User: The target is the exopolysaccharide biosynthesis protein from Bacillota, possibly one domain of it, and the binder is a nanobody. Residues are counted straight along each chain.

Target sequence: MEYIFAKFYEKVPFVHDTINRRYRKRLKNTNVTLITSNCAGGIIYHWLGLKFNSPFINLWLTNDDYIRALENFDDFINTPILECKTENVDYPVGIGWGGIKIYFMHYDTFENAYSKWKERIKRIHRENMCVWFTNWSGDESILERFDKLPFKNKIIFVNKNYTEYKSSIYLPGFEKKSGVGQIWKTKNIVGKRYIDQFDFVEYLNNV

Starting nanobody: QVQLVESGGGLVQPGRSLRLSCAASGYTIKDAYMAWYRQAPGKQRELVASISNTGSTYYADSVKGRFTISRDNGKNTVYLQMNSLKPEDTAVYYCNVLTEDYWGQGTQVTVSS

Backbone model:
Amino acid sequence: MEYIFAKFYEKVPFVHDTINRRYRKRLKNTNVTLITSNCAGGIIYHWLGLKFNSPFINLWLTNDDYIRALENFDDFINTPILECKTENVDYPVGIGWGGIKIYFMHYDTFENAYSKWKERIKRIHRENMCVWFTNWSGDESILERFDKLPFKNKIIFVNKNYTEYKSSIYLPGFEKKSGVGQIWKTKNIVGKRYIDQFDFVEYLNNV
Amino acid sequence: QVQLVESGGGLVQPGRSLRLSCAASGYTIKDAYMAWYRQAPGKQRELVASISNTGSTYYADSVKGRFTISRDNGKNTVYLQMNSLKPEDTAVYYCNVLTEDYWGQGTQVTVSS
């Protein structure tokens, strides 16, 4: 029992490394800008061995703020972010255009978070950009708003089929949840992650 | 002591205009993001418009094209020009410093024939 269990845990990092190496060999679009509502983008960039060509790294936004930022992307990106002093959390929070809050949850200080934000904005490839949304909390009104966004390459990951929304991608494993959770987590004992059920490398190659 | 004082509210007929002012004291607005919110009876307070320290503006869809937010840093004052007023614009309007969460007491706007 303990030996078999120990062997399984030793195997998972090897499985992840193998999958990631296969992805790296297949990836042709190495300059993609990936916009995400949470930490998924940074994790995908890391797995693919890519530089962070997006400011949406190690942070999160609320559902409404994320959609408002996307609906007004140029205004949002080109307006300075100021430190928000009203949130009672133990990491920096920024406030930007339209009162949009950015939760810099993996940064020590606002100054460092904003420095990285400004640096990474310069790496945005507007003609080579895709937008992912997860953790929409099962709010079906978000599906229509997201599907109508003016981005050619966009995905909202869903926990059941929503054939009426062309930007939706069903990701099995979240059927008992109100929406799609953390897509980078290990799904099964074989060591595959939830996102590995979707060929995102082929998707990125066709951005 | 930070104070935000709204003025310029009142009773007006549909289609008319009002200009709200928000004078700040005890706080310099030059480097702050400023906003106007409104709250109608029985409804949640909603963001109407905001203006960044660099002059970038946001408007709620319900007021876009009709309302204009502006700032005069020399007078430490923020304005909301409200044109083509509708009955659904009836609310208490509040000035807010977004970065510090400072609020005014509000000014009533009533649009009614």
């Amino acid at each position: 029992m303990e030996y078999i269990f120990a062997k399984f845990y030793e195997k998972v990092p090897f499985v992840h490394d193998t999958i990631n190496r296969r992805y790296r060999k297949r990836l042709k679009n190495t300059n993609v800008t990936l916009i995400t509502s949470n930490c998924a983008g940074g994790i995908i960039y890391h797995w693919l061995g890519l530089k962070f060509n997006s400011p949406f790294i190690n942070l999160w936004l609320t559902n409404d703020d994320y959609i408002r930022a996307l609906e007004n992307f140029d205004d949002f990106i080109n307006t300075p972010i100021l430190e928000c002093k009203t949130e009672n959390v133990d990491y920096p929070v920024g406030i930007g255009w339209g009162g949009i809050k950015i939760y810099f949850m993996h940064y020590d200080t606002f100054e460092n978070a904003y420095s990285k934000w400004k640096e990474r904005i310069k790496r945005i490839h507007r003609e080579n950009m895709c937008v992912w949304f997860t953790n929409w909390s099962g709010d079906e009104s978000i599906l229509e708003r997201f599907d109508k966004l003016p981005f050619k390459n966009k995905i909202i990951f869903v926990n059941k089929n929503y054939t009426e929304y062309k930007s939706s991608i069903y990701l099995p494993g979240f059927e008992k949840k109100s929406g799609v959770g953390q897509i980078w987590k290990t799904k099964n004992i074989v060591g595959k992650r939830y996102i590995d059920q979707f060929d995102f490398v082929e998707y990125l190659n066709n951005v | 002591q930070v104070q935000l004082v709204e003025s310029g509210g009142g009773l007006v007929q549909p289609g008319r205009s009002l200009r709200l002012s928000c004078a700040a004291s005890g706080y310099t607005i030059k480097d702050a993001y400023m906003a106007w919110y409104r709250q109608a009876p029985g409804k949640q307070r909603e963001l109407v418009a905001s203006i960044s320290n660099t002059g970038s503006t946001y408007y709620a869809d319900s007021v876009k094209g009709r309302f204009t937010i502006s700032r005069d840093n020399g007078k430490n004052t923020v304005y909301l020009q409200m044109n083509s007023l509708k009955p659904e614009d009836t609310a208490v309007y509040y000035c807010n410093v977004l970065t510090e969460d400072y609020w005014g007491q509000g000014t009533q706007v009533t649009v009614s024939s």

The structures and binding effects here are all computed estimates, and only experiments could confirm them.

Take A32->G first, in CDR1 of the binder. Had that change been chosen, would the binder have held onto the target more firmly?

Reply: Yes, more firmly, by prediction. A32 only grazes the target's L82, and G32 does no more than that. The visible gain is elsewhere: the binder's T99, in CDR3, now also rests against the target's E83. Perhaps the smaller residue lets the loops settle slightly differently, but the contacts don't prove it. G32 is kept, and this mutant becomes the best design so far.

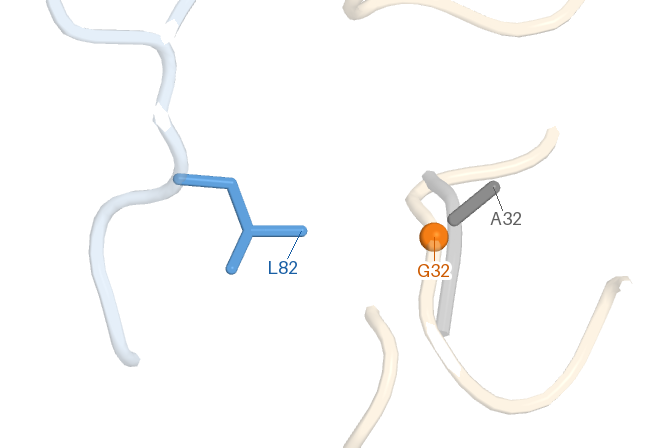
Close-up of A32->G near the target's L82, with the old side chain in gray, the new one in orange and the target in blue. These views use one predicted model apiece and draw its polar contacts as dashes; the discussion ignores those that don't recur across predictions.

User: Next is S52->Y, in CDR2. If it were the only difference from the best design so far, would binding remain the same?

Reply: No, it is predicted to decrease sharply. S52 is a small residue just brushing the target's T79. With Y52 the model no longer places the binder reliably, so there are no new contacts to read. A likely reason is size: a bulky ring may not fit where a small serine sat. S52 stays.

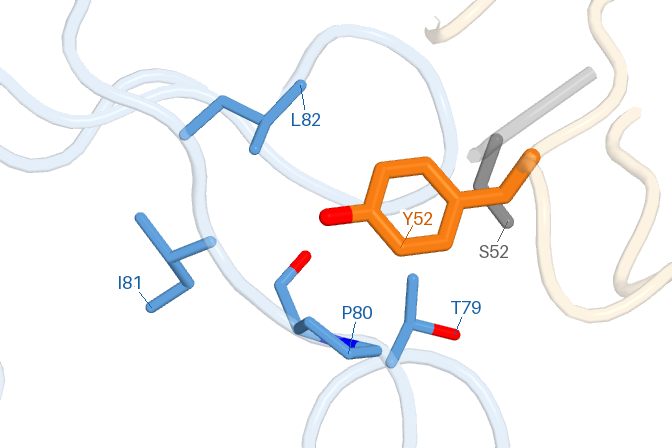
Close-up of S52->Y, with the target's T79, P80, I81 and L82.

User: Could Y33->D, in CDR1, cost the binder some of its grip on the target?

Reply: Yes, the modelled grip loosens greatly. Y33 does a lot in the best design so far: its side chain hydrogen-bonds to the backbone of the target's P80 and lies against L82 and G96. With D33 the predicted placement becomes unreliable. Aspartate is smaller, charged and has no aromatic ring, so it probably can't replace that broad contact. The change is dropped.

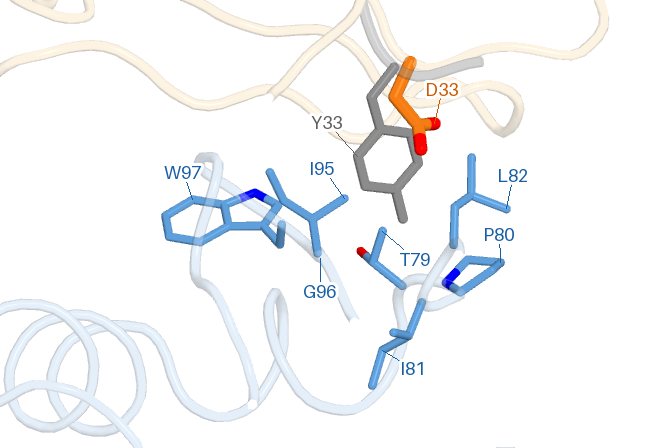
Close-up of Y33->D, laid onto the earlier design's pose, with the target's T79, P80, I81, L82, I95, G96 and W97.

User: What about an uncharged replacement at the same place? Would Y33->S disrupt binding to the target?

Reply: Yes, binding is predicted to be badly disrupted. The same contacts with P80, L82 and G96 are at stake, and again the model finds no dependable placement. Serine is polar but carries no charge, so charge alone is unlikely to explain the trouble with D33. What both lack is the tyrosine's large ring. Y33 remains.

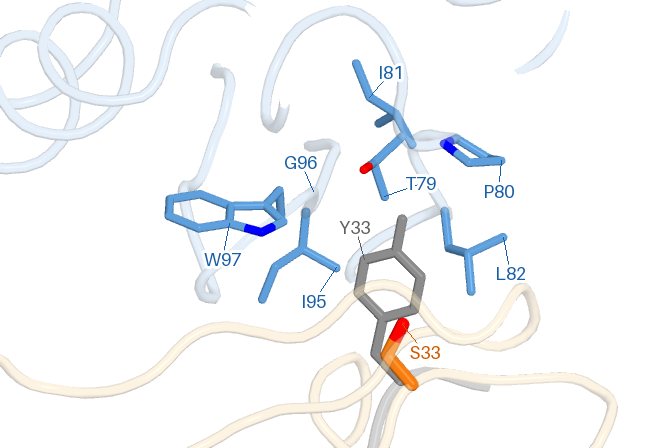
Close-up of Y33->S, laid onto the earlier design's pose, with the target's T79, P80, I81, L82, I95, G96 and W97.

User: Does D31->L, also in CDR1, impair binding of this binder to the target?

Reply: Yes, the predicted binding is severely impaired. That is hard to read from the contacts, because D31 merely skims the target's L82. With L31 the model loses a trustworthy placement altogether. The change swaps a negative charge for a greasy side chain, and losing the charge may matter, though nothing at the interface shows how. D31 is retained.

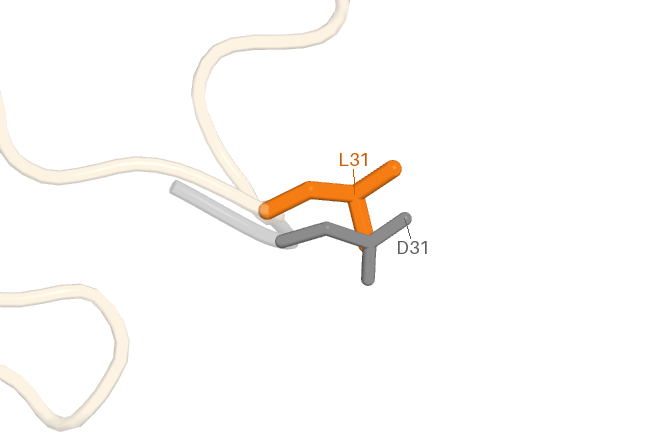
Close-up of D31->L, where no target residue is close enough to be drawn.

User: Now CDR3. Had L98->N been chosen, would the binder have held on more firmly?

Reply: No, far less firmly, according to the model. L98 nestles against the target's I95, which lies in a strand. N98 leaves the binder without a reliable predicted position. Asparagine is polar, so it is probably a poor partner for a greasy isoleucine. The best design so far keeps L98.

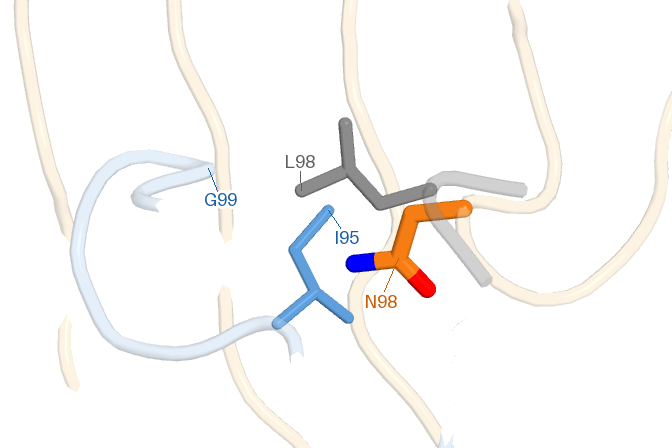
Close-up of L98->N, laid onto the earlier design's pose, with the target's I95 and G99.

User: One position along, suppose T99->V were the only difference from the best design so far. Would binding remain the same?

Reply: No, a large decrease is predicted. T99 touches the target's L82, E83 and I95, and its backbone pairs with the backbone of K85. V99 keeps that pairing and the contacts with L82 and I95, but loses E83. Valine is close to threonine in size but has no hydroxyl, so the missing polarity may count here. T99 stays in place.

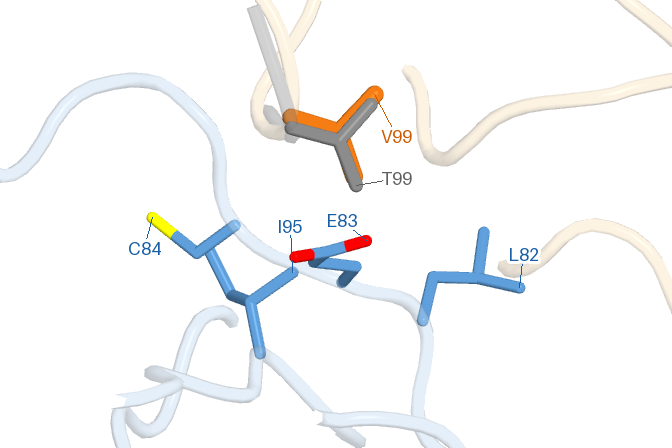
Close-up of T99->V, with the target's L82, E83, C84 and I95.

User: Back to CDR1 with a long, positively charged side chain. Could Y33->R cost the binder some of its grip?

Reply: Yes, the computed grip loosens greatly. Once more, the tyrosine's hydrogen bond to the backbone of P80 and its contacts with L82 and G96 have no dependable replacement. Arginine is long, so reach alone doesn't seem to be enough. Like D33 and S33, R33 lacks an aromatic ring. The change is not carried forward.

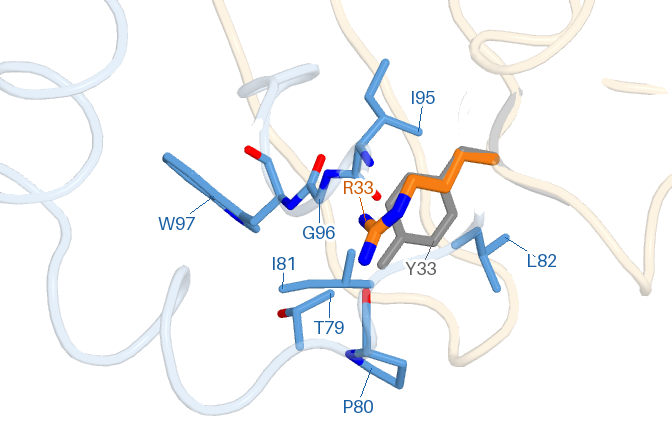
Close-up of Y33->R, laid onto the earlier design's pose, with the target's T79, P80, I81, L82, I95, G96 and W97.

User: Would N53->A, in CDR2, disrupt binding to the target?

Reply: Yes, and the predicted disruption is large. N53 makes only light contact with the target's P80 and L82, and A53 has no steady contact at all. Other residues move too: Y33 gains a hydrogen bond to the backbone of W97, while T99 loses its contact with I95. Alanine is shorter and nonpolar, which may explain the lost touch, but such light contacts hardly account for so big a drop. N53 is kept.

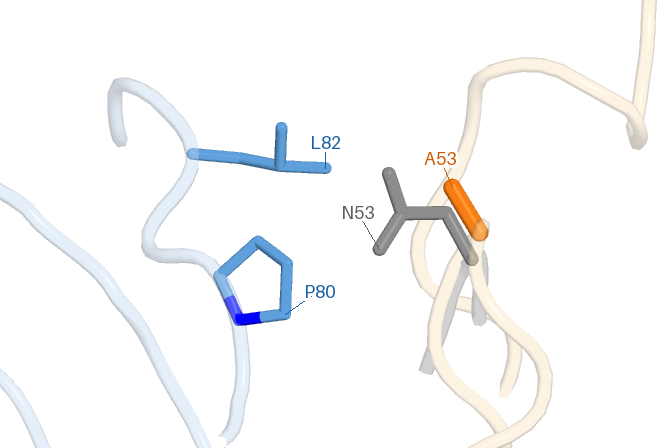
Close-up of N53->A, with the target's P80 and L82.

User: T99 again, this time with a longer polar side chain. Does T99->Q impair binding?

Reply: Yes, binding is predicted to be impaired, plainly but less severely than with V99. Q99 keeps the backbone pairing with the target's K85 and the contact with L82, but loses both E83 and I95. Glutamine is polar, so polarity alone doesn't rescue this position; its extra length may fit poorly. T99 holds its place.

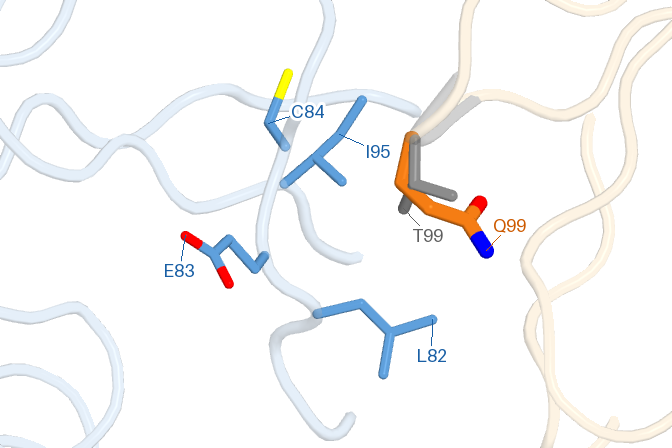
Close-up of T99->Q, with the target's L82, E83, C84 and I95.

User: Had D101->L, near the end of CDR3, been chosen, would the binder have held onto the target more firmly?

Reply: No, less firmly by prediction, and the drop is plain. At first sight the contact improves: D101 only grazes the target's T86, while L101 rests fully against it. But T99 loses its contact with E83. A greasy side chain beside a polar threonine may gain little, so more contact need not mean better binding. D101 stays.

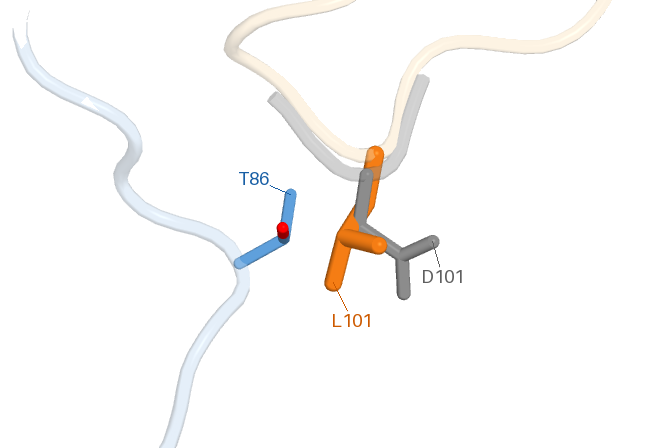
Close-up of D101->L, with the target's T86.

User: S56->T, in CDR2, adds just one methyl group. As the only difference from the best design so far, would it leave binding the same?

Reply: No, a plain decrease is predicted. S56 both touches the target's T79 and hydrogen-bonds to it; T56 keeps the touch but loses the bond. Meanwhile Y33 swaps its hydrogen bond to the backbone of P80 for one to the backbone of W97. Threonine still has a hydroxyl, so the added bulk may be what spoils the bond to T79. S56 is kept.

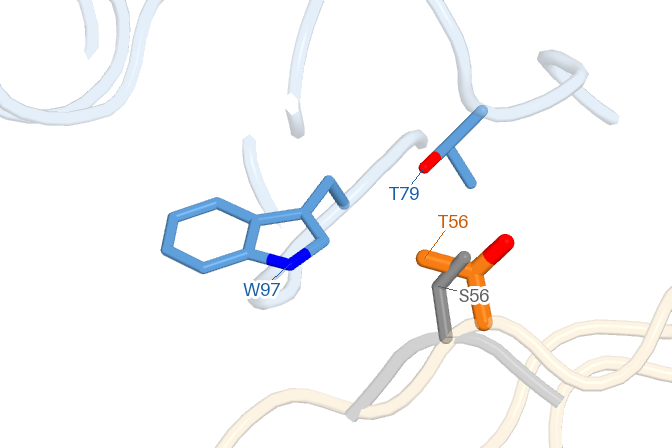
Close-up of S56->T, with the target's T79 and W97.

User: Could S52->W, which puts the largest side chain at that CDR2 position, cost the binder some of its grip?

Reply: Yes, the modelled grip loosens greatly. As with Y52, the slight contact between S52 and the target's T79 gives way to a placement the model can't vouch for. Two large aromatic residues have now fared badly here, which fits the idea that space is tight. The serine remains.

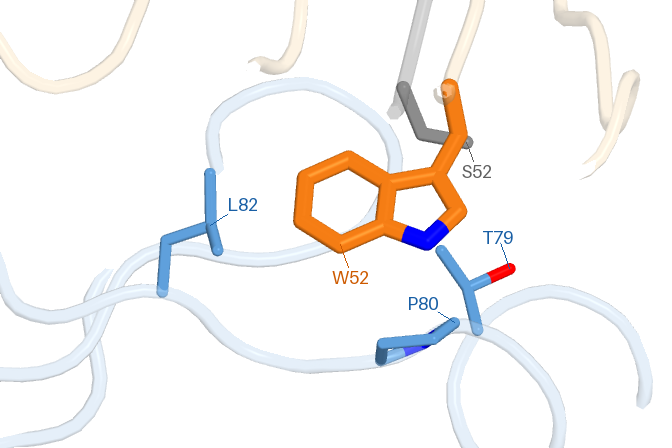
Close-up of S52->W, with the target's T79, P80 and L82.

User: Would L98->I, which keeps the side chain greasy and the same size, disrupt binding?

Reply: Yes, the predicted disruption is large, and the listed contacts don't explain it: I98 still sits against the target's I95, just as L98 does. Isoleucine branches closer to the backbone, so shape may matter as well as greasiness. L98 is retained.

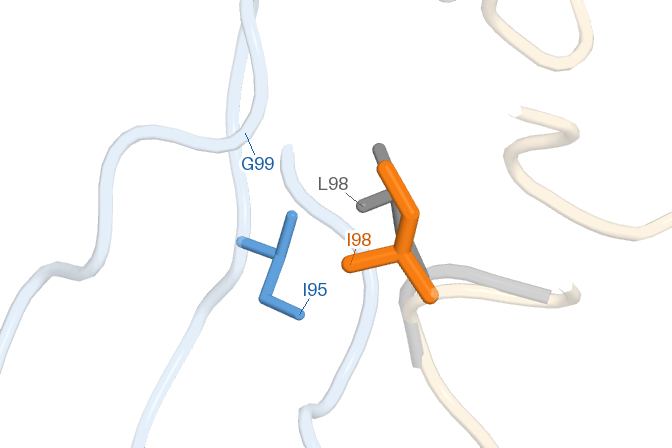
Close-up of L98->I, with the target's I95 and G99.

User: D31->N keeps nearly the same size and shape but removes the charge. Does it impair binding?

Reply: Yes, severely, by prediction. N31 grazes the target's L82 just as D31 does, yet the binder's whole pose shifts. Since L31 also fares badly, the negative charge is the feature both changes remove, and it may help hold the loop or the pose. The contacts don't reveal a partner for it. D31 stays.

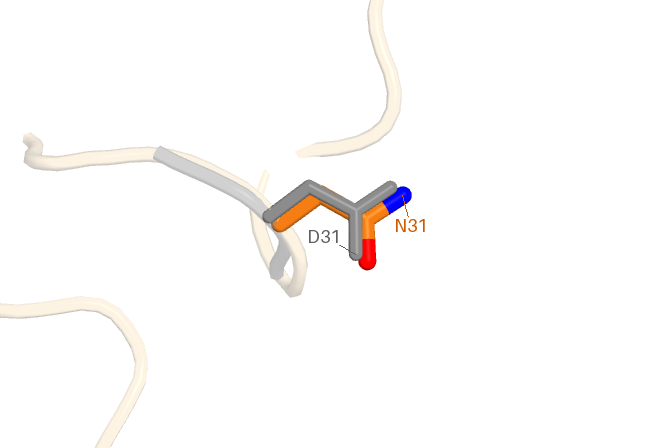
Close-up of D31->N, where no target residue is close enough to be drawn.

User: Had T99->P been chosen, would the binder have held on more firmly?

Reply: No, far less firmly in the model. T99 relies on backbone pairing with the target's K85, besides touching L82, E83 and I95. With P99 no reliable placement emerges. Proline's ring stiffens the backbone, which probably suits a backbone-paired position badly. The best design so far is unchanged.

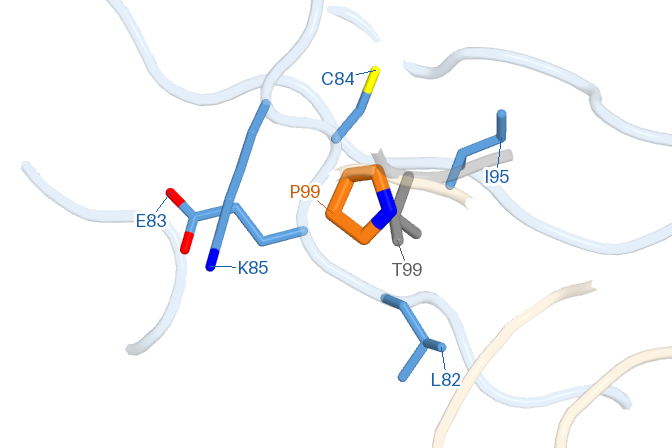
Close-up of T99->P, laid onto the earlier design's pose, with the target's L82, E83, C84, K85 and I95.

User: And E100->H, in CDR3? If it were the only difference from the best design so far, would binding remain the same?

Reply: No, it is predicted to increase, by a plain margin. E100 forms a salt bridge with the target's K85; H100 gives that up and lies against K85 instead. Opposite charges would seem the natural match for a lysine, so the result is surprising. Perhaps the histidine's flat ring makes a better surface for the lysine's long chain. H100 is carried forward alongside G32.

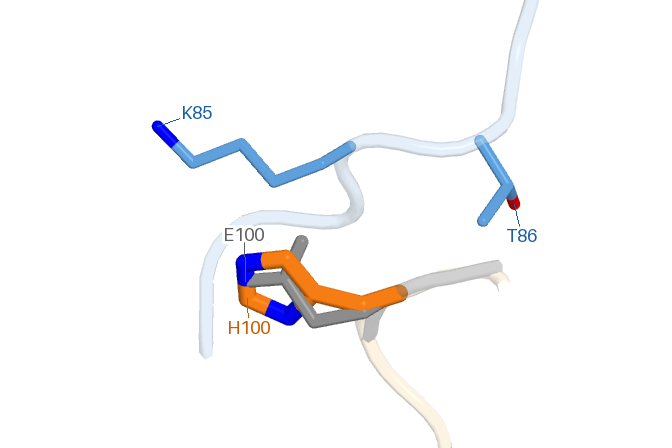
Close-up of E100->H, with the target's K85 and T86.

User: So which design comes out best overall, and what does this target want from a binder?

Reply: The best is the mutant carrying both A32->G and E100->H, predicted to bind far better than the starting nanobody, though its modelled interface is only moderately certain.

Final nanobody: QVQLVESGGGLVQPGRSLRLSCAASGYTIKDGYMAWYRQAPGKQRELVASISNTGSTYYADSVKGRFTISRDNGKNTVYLQMNSLKPEDTAVYYCNVLTHDYWGQGTQVTVSS

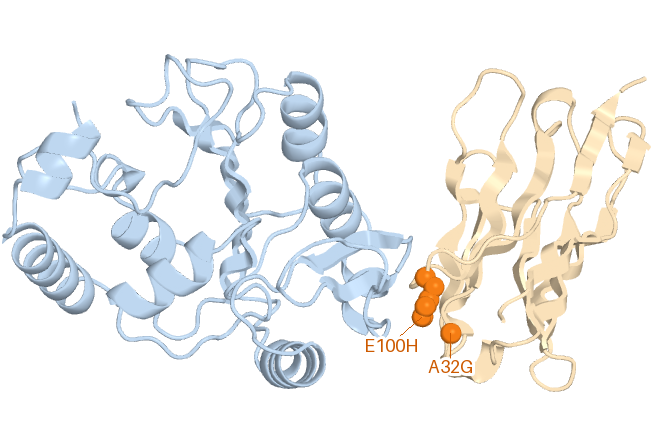
The whole final complex, with the target in pale blue, the binder in pale orange and the changed side chains, G32 and H100, as orange spheres.

The predictions favor a tyrosine at position 33, set against the target's L82, I95 and G96. Its hydrogen bonds reach the backbone of G96 and W97 in the final model, rather than P80, so the exact bond can vary. Aspartate, serine and arginine all fail there.

In CDR2, they favor a small residue at 52, asparagine over alanine at 53, and serine at 56 to hydrogen-bond with T79. In CDR3, leucine at 98 suits I95 better than asparagine or even isoleucine, and threonine at 99 combines backbone pairing to K85 with contacts to L82 and E83. Valine, glutamine and proline are all worse at 99.

Histidine beats glutamate at 100, facing K85, and glycine beats alanine at 32; each was the only change in its comparison, but no other residue was tried at either place. Aspartate is favored at 31 and 101, for reasons the contacts leave unclear. T54, T57 and Y58 also touch the target, but no change tests them.

What to avoid, then, is bulk at 52, loss of the ring at 33, loss of the charge at 31, and judging a change by its contacts alone.